An antibody Fv against a cyanobacterial ArsR-type protein

The binder covers a patch of helices, loops and strands on its target, an ArsR-type helix-turn-helix domain-containing protein from Cyanobacteriota. The surface mixes acidic and basic side chains with small nonpolar areas. The structures and effects described here all come from computational prediction of the interface, not from measurement.

Target: MDVLAEYFKVFSEPNRLAVLDALRDGPLNVTAVVEHTGLSQALVSKHLKLLTIAGVVQRRPQGSLVFYEVSDRAVFRLITQAEKLLLATRRQQLDALAASL

Starting Fv: VH: EVQLVESGGGLVQPGGSLRLSCAASGFIFSLFNMNWVRQAPGKGLEWVSYINYRLGAAYYADSVKGRFTISRDNAKNSLYLQMNSLRAEDTAVYYCARLVARFPDDDDEDDKDYWGQGTLVTVSS VL: DIVMTQSPLSLPVTPGEPASISCRSSQSLLLFNGYNYLDWYLQKPGQSPQLLIYLASNRDSGVPDRFSGSGSGTDFTLKISRVEAEDVGVYYCMQTRDGRTFGQGTRLEIK

Backbone model:
């Protein structure tokens, strides 16, 4: 199993990306992530668990509440660079199509 | 160069409605959360609302919940604020803002804040 | 809701003199990750707000080193070591622990 390939699969679900992005400004509990994403609590909990298993997010118990925070903020730079690359690729494809007409 | 230009302000009676627009340029609008912040004449700043860029989830200050709706159109690089059931206390300059949290470990050039010049909304009979 | 209280609300200062602005929150802004979720902004006359200090003590890029932030928990201070004419405006603290809430603002004026 290619470890890098498995890591990238973590980011291949749009709701999971939204859950991760809710943690950009710091640790949140499940209720706060629900508020930030508008997703159901069940779906938020599922994706937080998957992100935690993948090591992208850490569980941080604080009294009676459980908070989640990103393990390394570099994950946001990774995602942003991928998004910029995708947009640049689509512009190049559109330019090539226009030139062929 | 990043620009945010608000429009749609004006005079409206209490109970009325207005829709504000913000035209964005100079950055990849679809990759940023966007905010509205207001400032009553002679008063301080009040954060009003934001909209998430991935799923369009919205959050509102308690003072405007149920009356205001934030939305965005990524194809038009535009942010909107629909304001219903307006009250005298909603009188303010409304700013469109790209607000990004800063952290010491970040070295991303996309972490700068940008604000528009604002549009005035006056709610008066 | 987190309430932010600034003092003083008006601060006349002689050029070259220091200035100090206090900000108090109704709840602790310190989280277990060690950060205080408190930012300072300056709104110069006729301009939109600009970030000065983030997470209580970190200067934003391009902010002169005469500006410094300190404090933890519920009590925070912005200091200007030597006030210059360009520093005139309204200073806001803003909590970012739960949503965003600004203080009332402190108007700094040259006397």
């Amino acid at each position: 199993m290619d470890v890098l390939a498995e890591y990238f699969k973590v980011f291949s679900e749009p709701n999971r990306l939204a859950v991760l992005d809710a943690l950009r400004d710091g640790p949140l509990n499940v209720t706060a992530v629900v508020e930030h994403t508008g997703l159901s609590q069940a779906l938020v909990s599922k994706h937080l668990k998957l992100l935690t298993i993948a090591g992208v997010v850490q569980r941080r118990p604080q009294g009676s509440l459980v908070f989640y925070e990103v393990s390394d903020r570099a994950v946001f730079r990774l995602i942003t660079q991928a998004e910029k690359l995708l947009l640049a690729t689509r512009r190049q494809q559109l330019d090539a199509l226009a030139a062929s007409l | 160069e990043v620009q945010l230009v608000e429009s749609g302000g004006g005079l409206v009676q209490p109970g009325g409605s207005l829709r504000l627009s913000c035209a964005a340029s100079g950055f990849i609008f679809s990759l940023f959360n966007m905010n509205w912040v207001r400032q009553a004449p002679g008063k301080g700043l009040e954060w009003v609302s934001y909209i998430n860029y991935r799923l369009g989830a919205a959050y509102y200050a308690d003072s405007v919940k149920g009356r205001f709706t934030i939305s965005r159109d990524n194809a038009k690089n535009s942010l909107y604020l629909q304001m219903n059931s307006l009250r005298a206390e909603d009188t303010a300059v409304y700013y469109c803002a790209r607000l990004v949290a800063r952290f010491p470990d970040d070295d991303d050039e996309d972490d700068k804040d940008y604000w528009g010049q604002g549009t005035l909304v006056t709610v008066s009979s | 809701d987190i309430v932010m209280t600034q003092s003083p609300l008006s601060l006349p200062v002689t050029p070259g003199e220091p200035a100090s602005i206090s900000c108090r929150s109704s709840q602790s802004l310190l989280l277990f990750n060690g950060y205080n979720y408190l930012d300072w902004y300056l709104q110069k006359p006729g301009q939109s707000p600009q970030l000065l200090i983030y997470l209580a003590s970190n200067r934003d890029s391009g902010v002169p080193d005469r500006f410094s932030g300190s404090g933890s928990g519920t009590d925070f201070t912005l200091k200007i070591s030597r006030v210059e004419a360009e520093d005139v405006g309204v200073y806001y603290c803003m909590q970012t622990r739960d949503g965003r809430t600004f203080g009332q603002g402190t108007r700094l004026e040259i006397k």

Binder residues are marked HC (heavy chain) or LC (light chain) and numbered sequentially along each chain; unmarked residues belong to the target. Initially, HC CDR1 lies against Glu83 and Leu87, HC CDR2 against Leu17, Ala18, Asp21, Thr37 and Leu39, and HC CDR3 against Asp25, Arg73 and Lys84. LC CDR1 covers Pro27 and the nearby strands. Each variant is built on the running best, at first the starting design, and compared with it.

Following HC Phe103 to Gln in CDR3 and LC Tyr37 to Lys in CDR1, the target is predicted to be bound far more weakly. HC Phe103 rests against Asp25 and Arg73, and LC Tyr37 hydrogen-bonds to the Asp25 backbone. The variant cannot be placed reliably on the target, so its contacts are unknown. Losing both rings near Asp25 may be the problem, and the starting design stays.

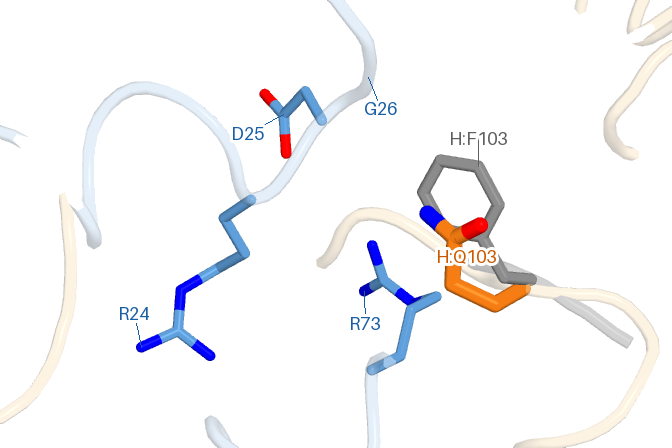
HC Phe103 to Gln near Asp25 and Arg73, with the variant laid onto the earlier pose, the old side chain gray, the new one orange and target residues blue. Here and below, any dashes link polar atoms that lie close in one sampled model; only those that persist from model to model count as bonds in the text.

With HC Phe103 to Tyr and HC Asp111 to Tyr, both in CDR3, predicted binding is enhanced. HC Tyr103 keeps the ring contacts with Asp25 and Arg73 and adds a hydrogen bond to the Asp25 backbone, something its hydroxyl makes possible. HC Tyr111 grazes Arg24, Arg73, Phe76 and Arg77, where the aspartate had no stable contact. Either change could be responsible, and both enter the running best.

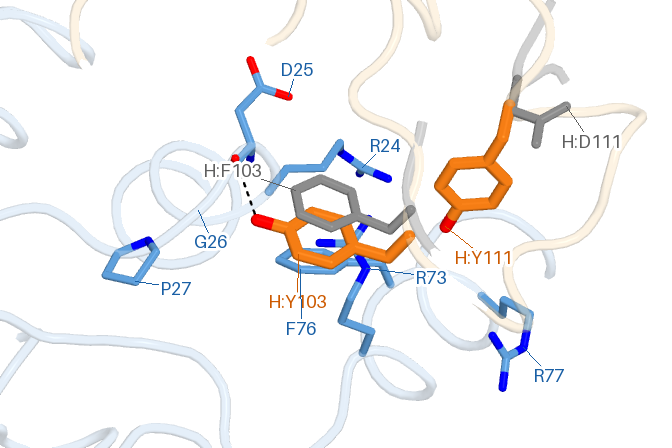
HC Phe103 to Tyr and HC Asp111 to Tyr, with Arg24, Asp25, Arg73, Phe76 and Arg77.

Once HC Leu31 becomes Phe in CDR1, the binder is expected to hold the target more loosely. Leucine touches both Glu83 and Leu87, whereas phenylalanine keeps only Glu83. The rigid ring probably fits this helix face less well, and a backbone hydrogen bond gained between HC Ala101 and Asp25 does not make up the difference. The leucine stays.

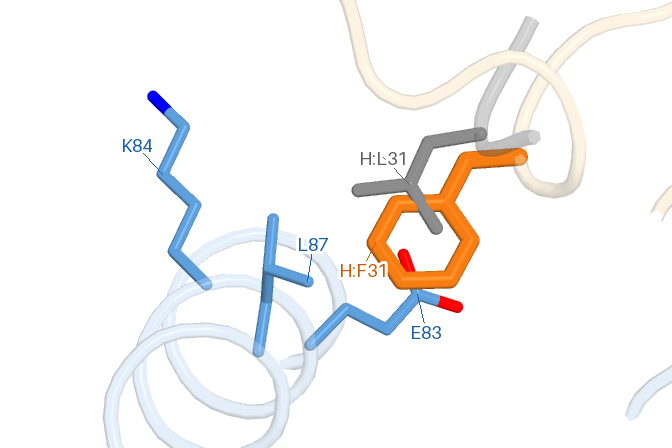
HC Leu31 to Phe beside Glu83, Lys84 and Leu87.

The predicted effect on affinity of LC Gly99 to Arg, in CDR3, is beneficial. Glycine makes no lasting contact, while the long, positive arginine forms a salt bridge with Glu35. LC CDR1 also gains backbone hydrogen bonds to Gln62, so the benefit may extend beyond the new charge pair. This single mutation is carried forward.

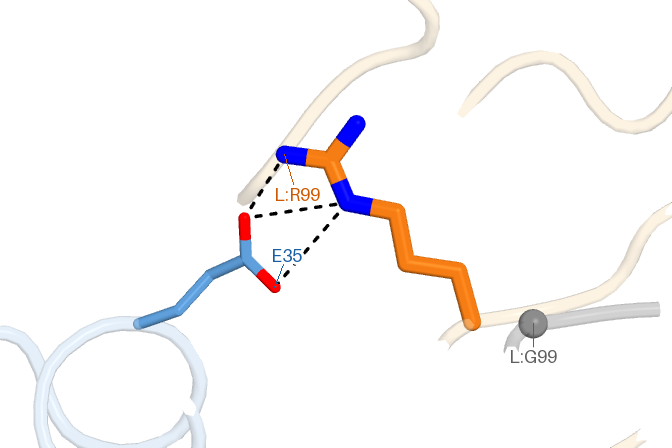
LC Gly99 to Arg with Glu35.

After HC Val100 to Tyr, HC Ala101 to Gly and HC Asp113 to Glu, all in CDR3, the target should be bound about as well as by the running best, according to the prediction. HC Tyr100 trades valine's slight contact with Asp25 for a hydrogen bond to Arg73. HC Gly101 keeps the backbone bond to Asp25 but loses alanine's packing, and HC position 113 engages nothing either way. HC Asp106 also loses a salt bridge to Arg77. Gains and losses seem to cancel, and the variant is set aside.

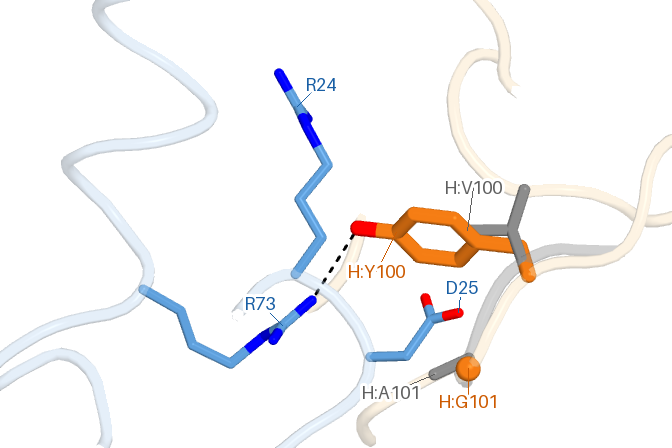
HC Ala101 to Gly and HC Val100 to Tyr near Arg24, Asp25 and Arg73.

With HC Tyr53 to Gln in CDR2 and LC Phe32 to Tyr in CDR1, modelled binding is diminished. HC Gln53 still contacts Asp21 but lacks the tyrosine's hydrogen bond to Arg24. LC Tyr32 remains against Pro27 and the strands and adds a hydrogen bond to Glu69, but backbone bonds from its loop to Gln62 disappear. A new polar contact may cost existing ones, though the two mutations cannot be separated here. Neither is kept.

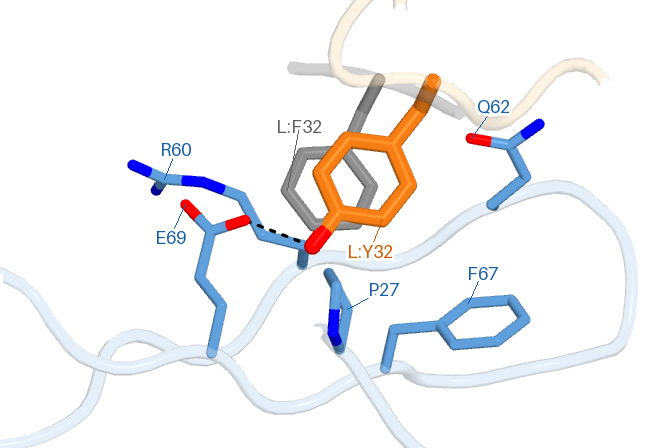
LC Phe32 to Tyr among Pro27, Arg60, Gln62, Phe67 and Glu69.

Once HC Tyr53 to Arg, HC Val100 to Tyr and HC Ala101 to Gly are introduced, the binder is predicted to grip the target more tightly. HC Arg53 replaces hydrogen bonds to Asp21 and Arg24 with salt bridges to Asp21 and Glu83, a natural match for this acidic pair. HC Tyr100 makes only glancing contact, and the HC Gly101 backbone bonds to both Arg24 and Asp25. HC Asp105 now pairs with Arg73, while HC Asp106 and HC Tyr111 engage Arg24. The two CDR3 mutations appeared earlier in a neutral variant, which points toward the arginine without isolating it. All three join the running best.

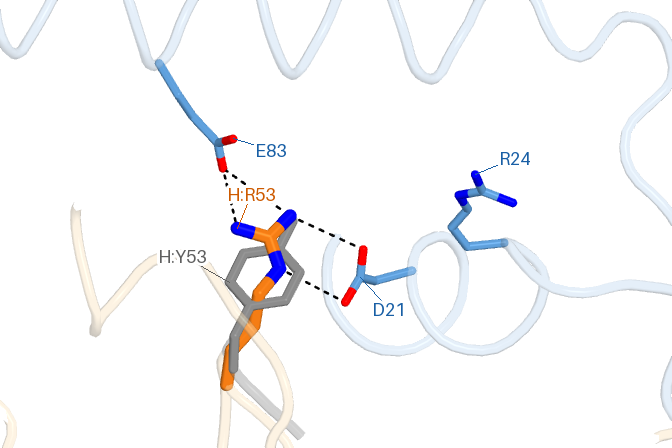
HC Tyr53 to Arg with Asp21, Arg24 and Glu83.

No real effect on affinity is expected from LC Tyr35 to Asn. Although this position is in CDR1, neither side chain makes a stable contact with the target, which probably explains the tolerance. The running best is unchanged.

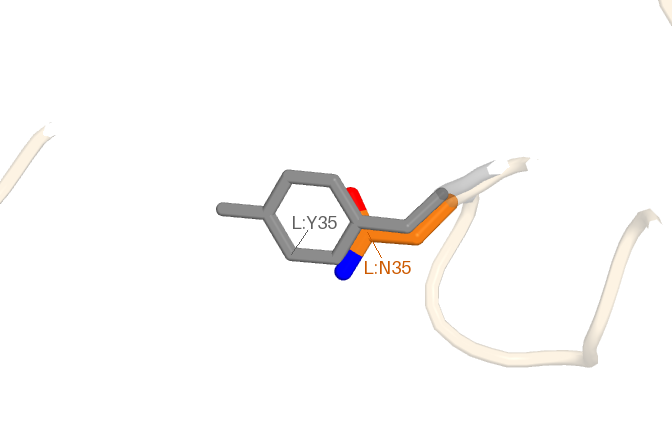
LC Tyr35 to Asn, with no target residue close enough to draw.

Following HC Asn52 to Ser in CDR2 and LC Leu30 to Gln in CDR1, the target is predicted to be bound about as well as before. The asparagine only brushes Asp21 and His36, and the shorter serine brushes His36 alone. LC Gln30 and LC Phe32 gain backbone hydrogen bonds to Gln62, evidently with little net benefit. Neither mutation is retained.

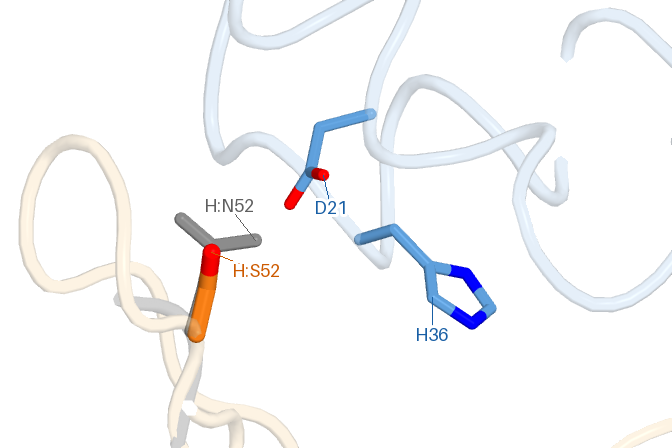
HC Asn52 to Ser near Asp21 and His36.

With HC Tyr100 to His, LC Phe32 to Glu and LC Asn33 to Leu, computed binding is greatly diminished. LC Glu32 forms a salt bridge with Arg60 but gives up the ring's contacts with Pro27, Gln62, Phe67 and Glu69. LC Leu33 settles against Arg60 and Glu69, and HC His100 is as marginal a contact as the tyrosine. HC Tyr103 also loses its hold on Asp25. A charge pair seems a poor substitute for broad aromatic packing, though the other mutations may contribute. All are discarded.

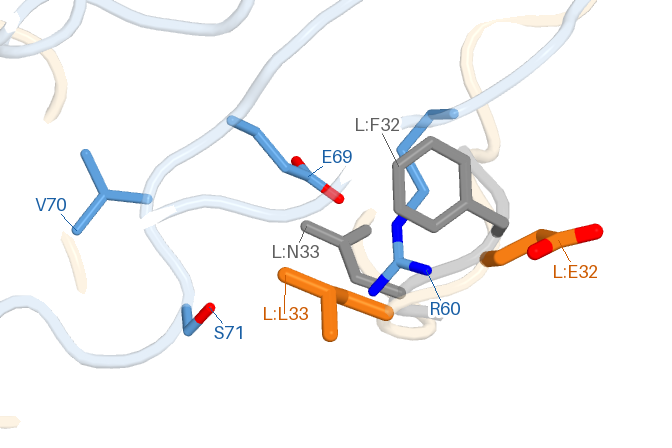
LC Phe32 to Glu and LC Asn33 to Leu near Arg60 and Glu69, with the old binder laid onto the new pose.

Once HC Asp106 becomes Gly and HC Tyr111 becomes Ile, the binder is expected to hold the target far more loosely. The aspartate bridges Arg24 and Arg73, and the tyrosine lies against Arg24; neither replacement makes a stable contact. Hydrogen bonds from HC Gly101 and HC Tyr103 vanish too, and HC Arg53 sits close to the like-charged Arg24. The original pair probably helps seat the whole CDR3 loop, and it stays.

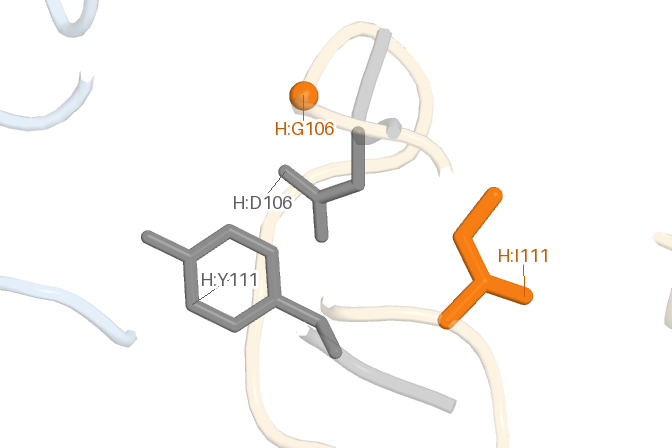
HC Tyr111 to Ile and HC Asp106 to Gly, with the old binder laid onto the new pose and no target residue close enough to draw.

The predicted effect on affinity of HC Arg53 to Tyr, HC Tyr111 to Asp and LC Arg99 to Gly, all returns to starting residues, is detrimental. HC Tyr53 offers Asp21 and Glu83 hydrogen bonds in place of salt bridges, and LC Gly99 lets go of Glu35. HC Asp111 does form salt bridges with Arg24 and Arg73, but these apparently cannot offset the losses. The reversions are dropped.

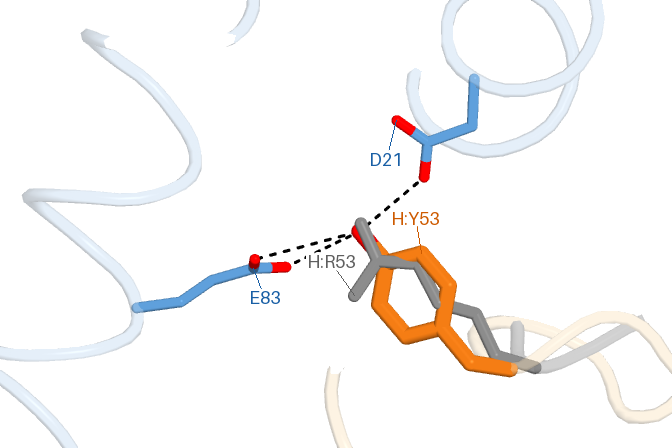
HC Arg53 to Tyr with Asp21 and Glu83.

After HC Tyr50 to Trp in CDR2 and LC Leu31 to Met in CDR1, the modelled binder holds the target about as well as the running best does. The larger ring turns a slight touch on His36 into fuller contact, and methionine reaches Phe67 as well as Pro27. The contacts do not explain why this extra packing brings no gain. The variant is not kept.

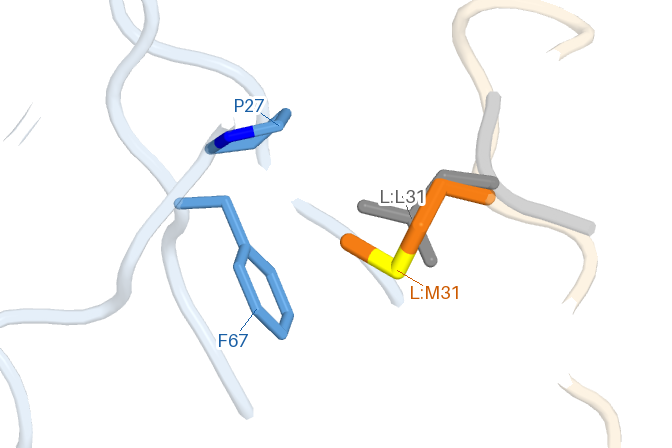
LC Leu31 to Met beside Pro27 and Phe67.

With HC Glu109 to Asp in CDR3, predicted binding is preserved. The side chain shortens but keeps its charge, and neither version engages the target steadily. The glutamate remains.

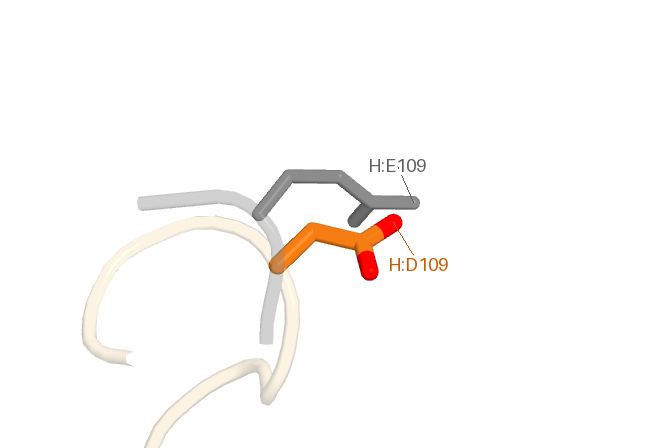
HC Glu109 to Asp, with no target residue near enough to draw.

Once HC Tyr103 becomes Trp and LC Phe32 becomes Leu, the binder is predicted to bind the target much more loosely. HC Trp103 still lies against Asp25 and Arg73 but loses the hydrogen bond to the Asp25 backbone, and the smaller LC Leu32 no longer reaches Glu69. The bond from HC Gly101 to Asp25 and the salt bridge from LC Arg99 to Glu35 also go. Such scattered losses suggest a disturbed fit, to which either mutation could contribute. Neither is adopted.

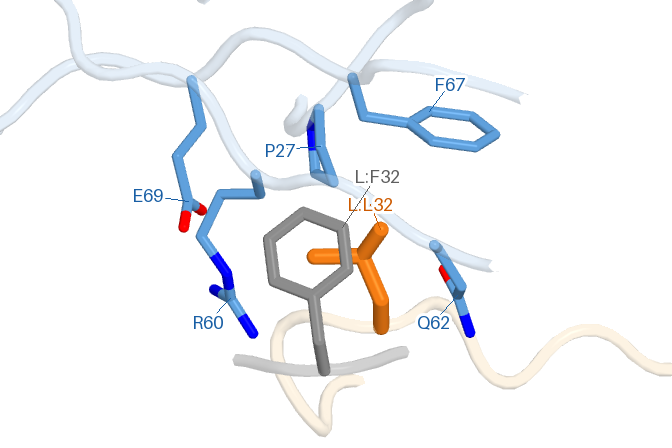
LC Phe32 to Leu among Pro27, Arg60, Gln62, Phe67 and Glu69.

The best design overall carries HC Tyr53 to Arg, HC Val100 to Tyr, HC Ala101 to Gly, HC Phe103 to Tyr, HC Asp111 to Tyr and LC Gly99 to Arg. It is predicted to bind far better than the starting design, with a confidently modelled interface.

Final Fv: VH: EVQLVESGGGLVQPGGSLRLSCAASGFIFSLFNMNWVRQAPGKGLEWVSYINRRLGAAYYADSVKGRFTISRDNAKNSLYLQMNSLRAEDTAVYYCARLYGRYPDDDDEDYKDYWGQGTLVTVSS VL: DIVMTQSPLSLPVTPGEPASISCRSSQSLLLFNGYNYLDWYLQKPGQSPQLLIYLASNRDSGVPDRFSGSGSGTDFTLKISRVEAEDVGVYYCMQTRDRRTFGQGTRLEIK

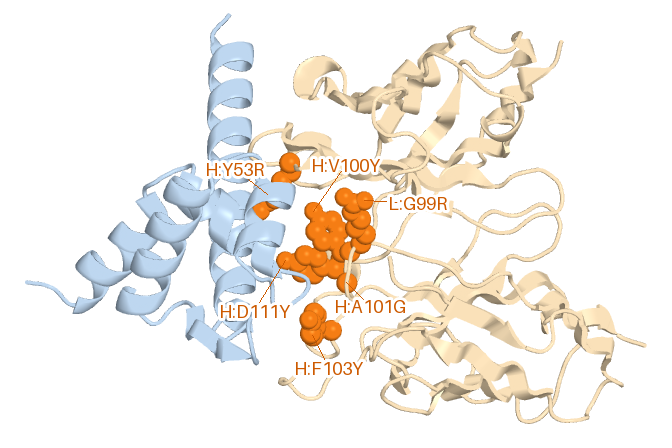
The final complex, with the target pale blue, the binder pale orange and side chains that differ from the start as orange spheres.

The predictions favor a binder that matches this target's charges patch by patch. Arginines suit the acidic sites, with HC position 53 between Asp21 and Glu83 and LC position 99 at Glu35. Aspartates at HC positions 105, 106 and 110 meet the basic side chains of Arg24, Arg73, Arg77 and Lys84. Among these charges, the favored designs place tyrosine at HC position 103 against Asp25 and Arg73, tyrosine at HC position 111 against Arg24, and phenylalanine at LC position 32 across Pro27 and the strands.

The predictions argue against phenylalanine in place of HC Leu31, and against stripping HC Asp106 and HC Tyr111 together. Every variant that replaces LC Phe32, or puts glutamine or tryptophan at HC position 103, also fares worse, although always alongside other mutations. The changes tried at LC position 35 and HC position 109, which lack stable target contacts, offer little either way.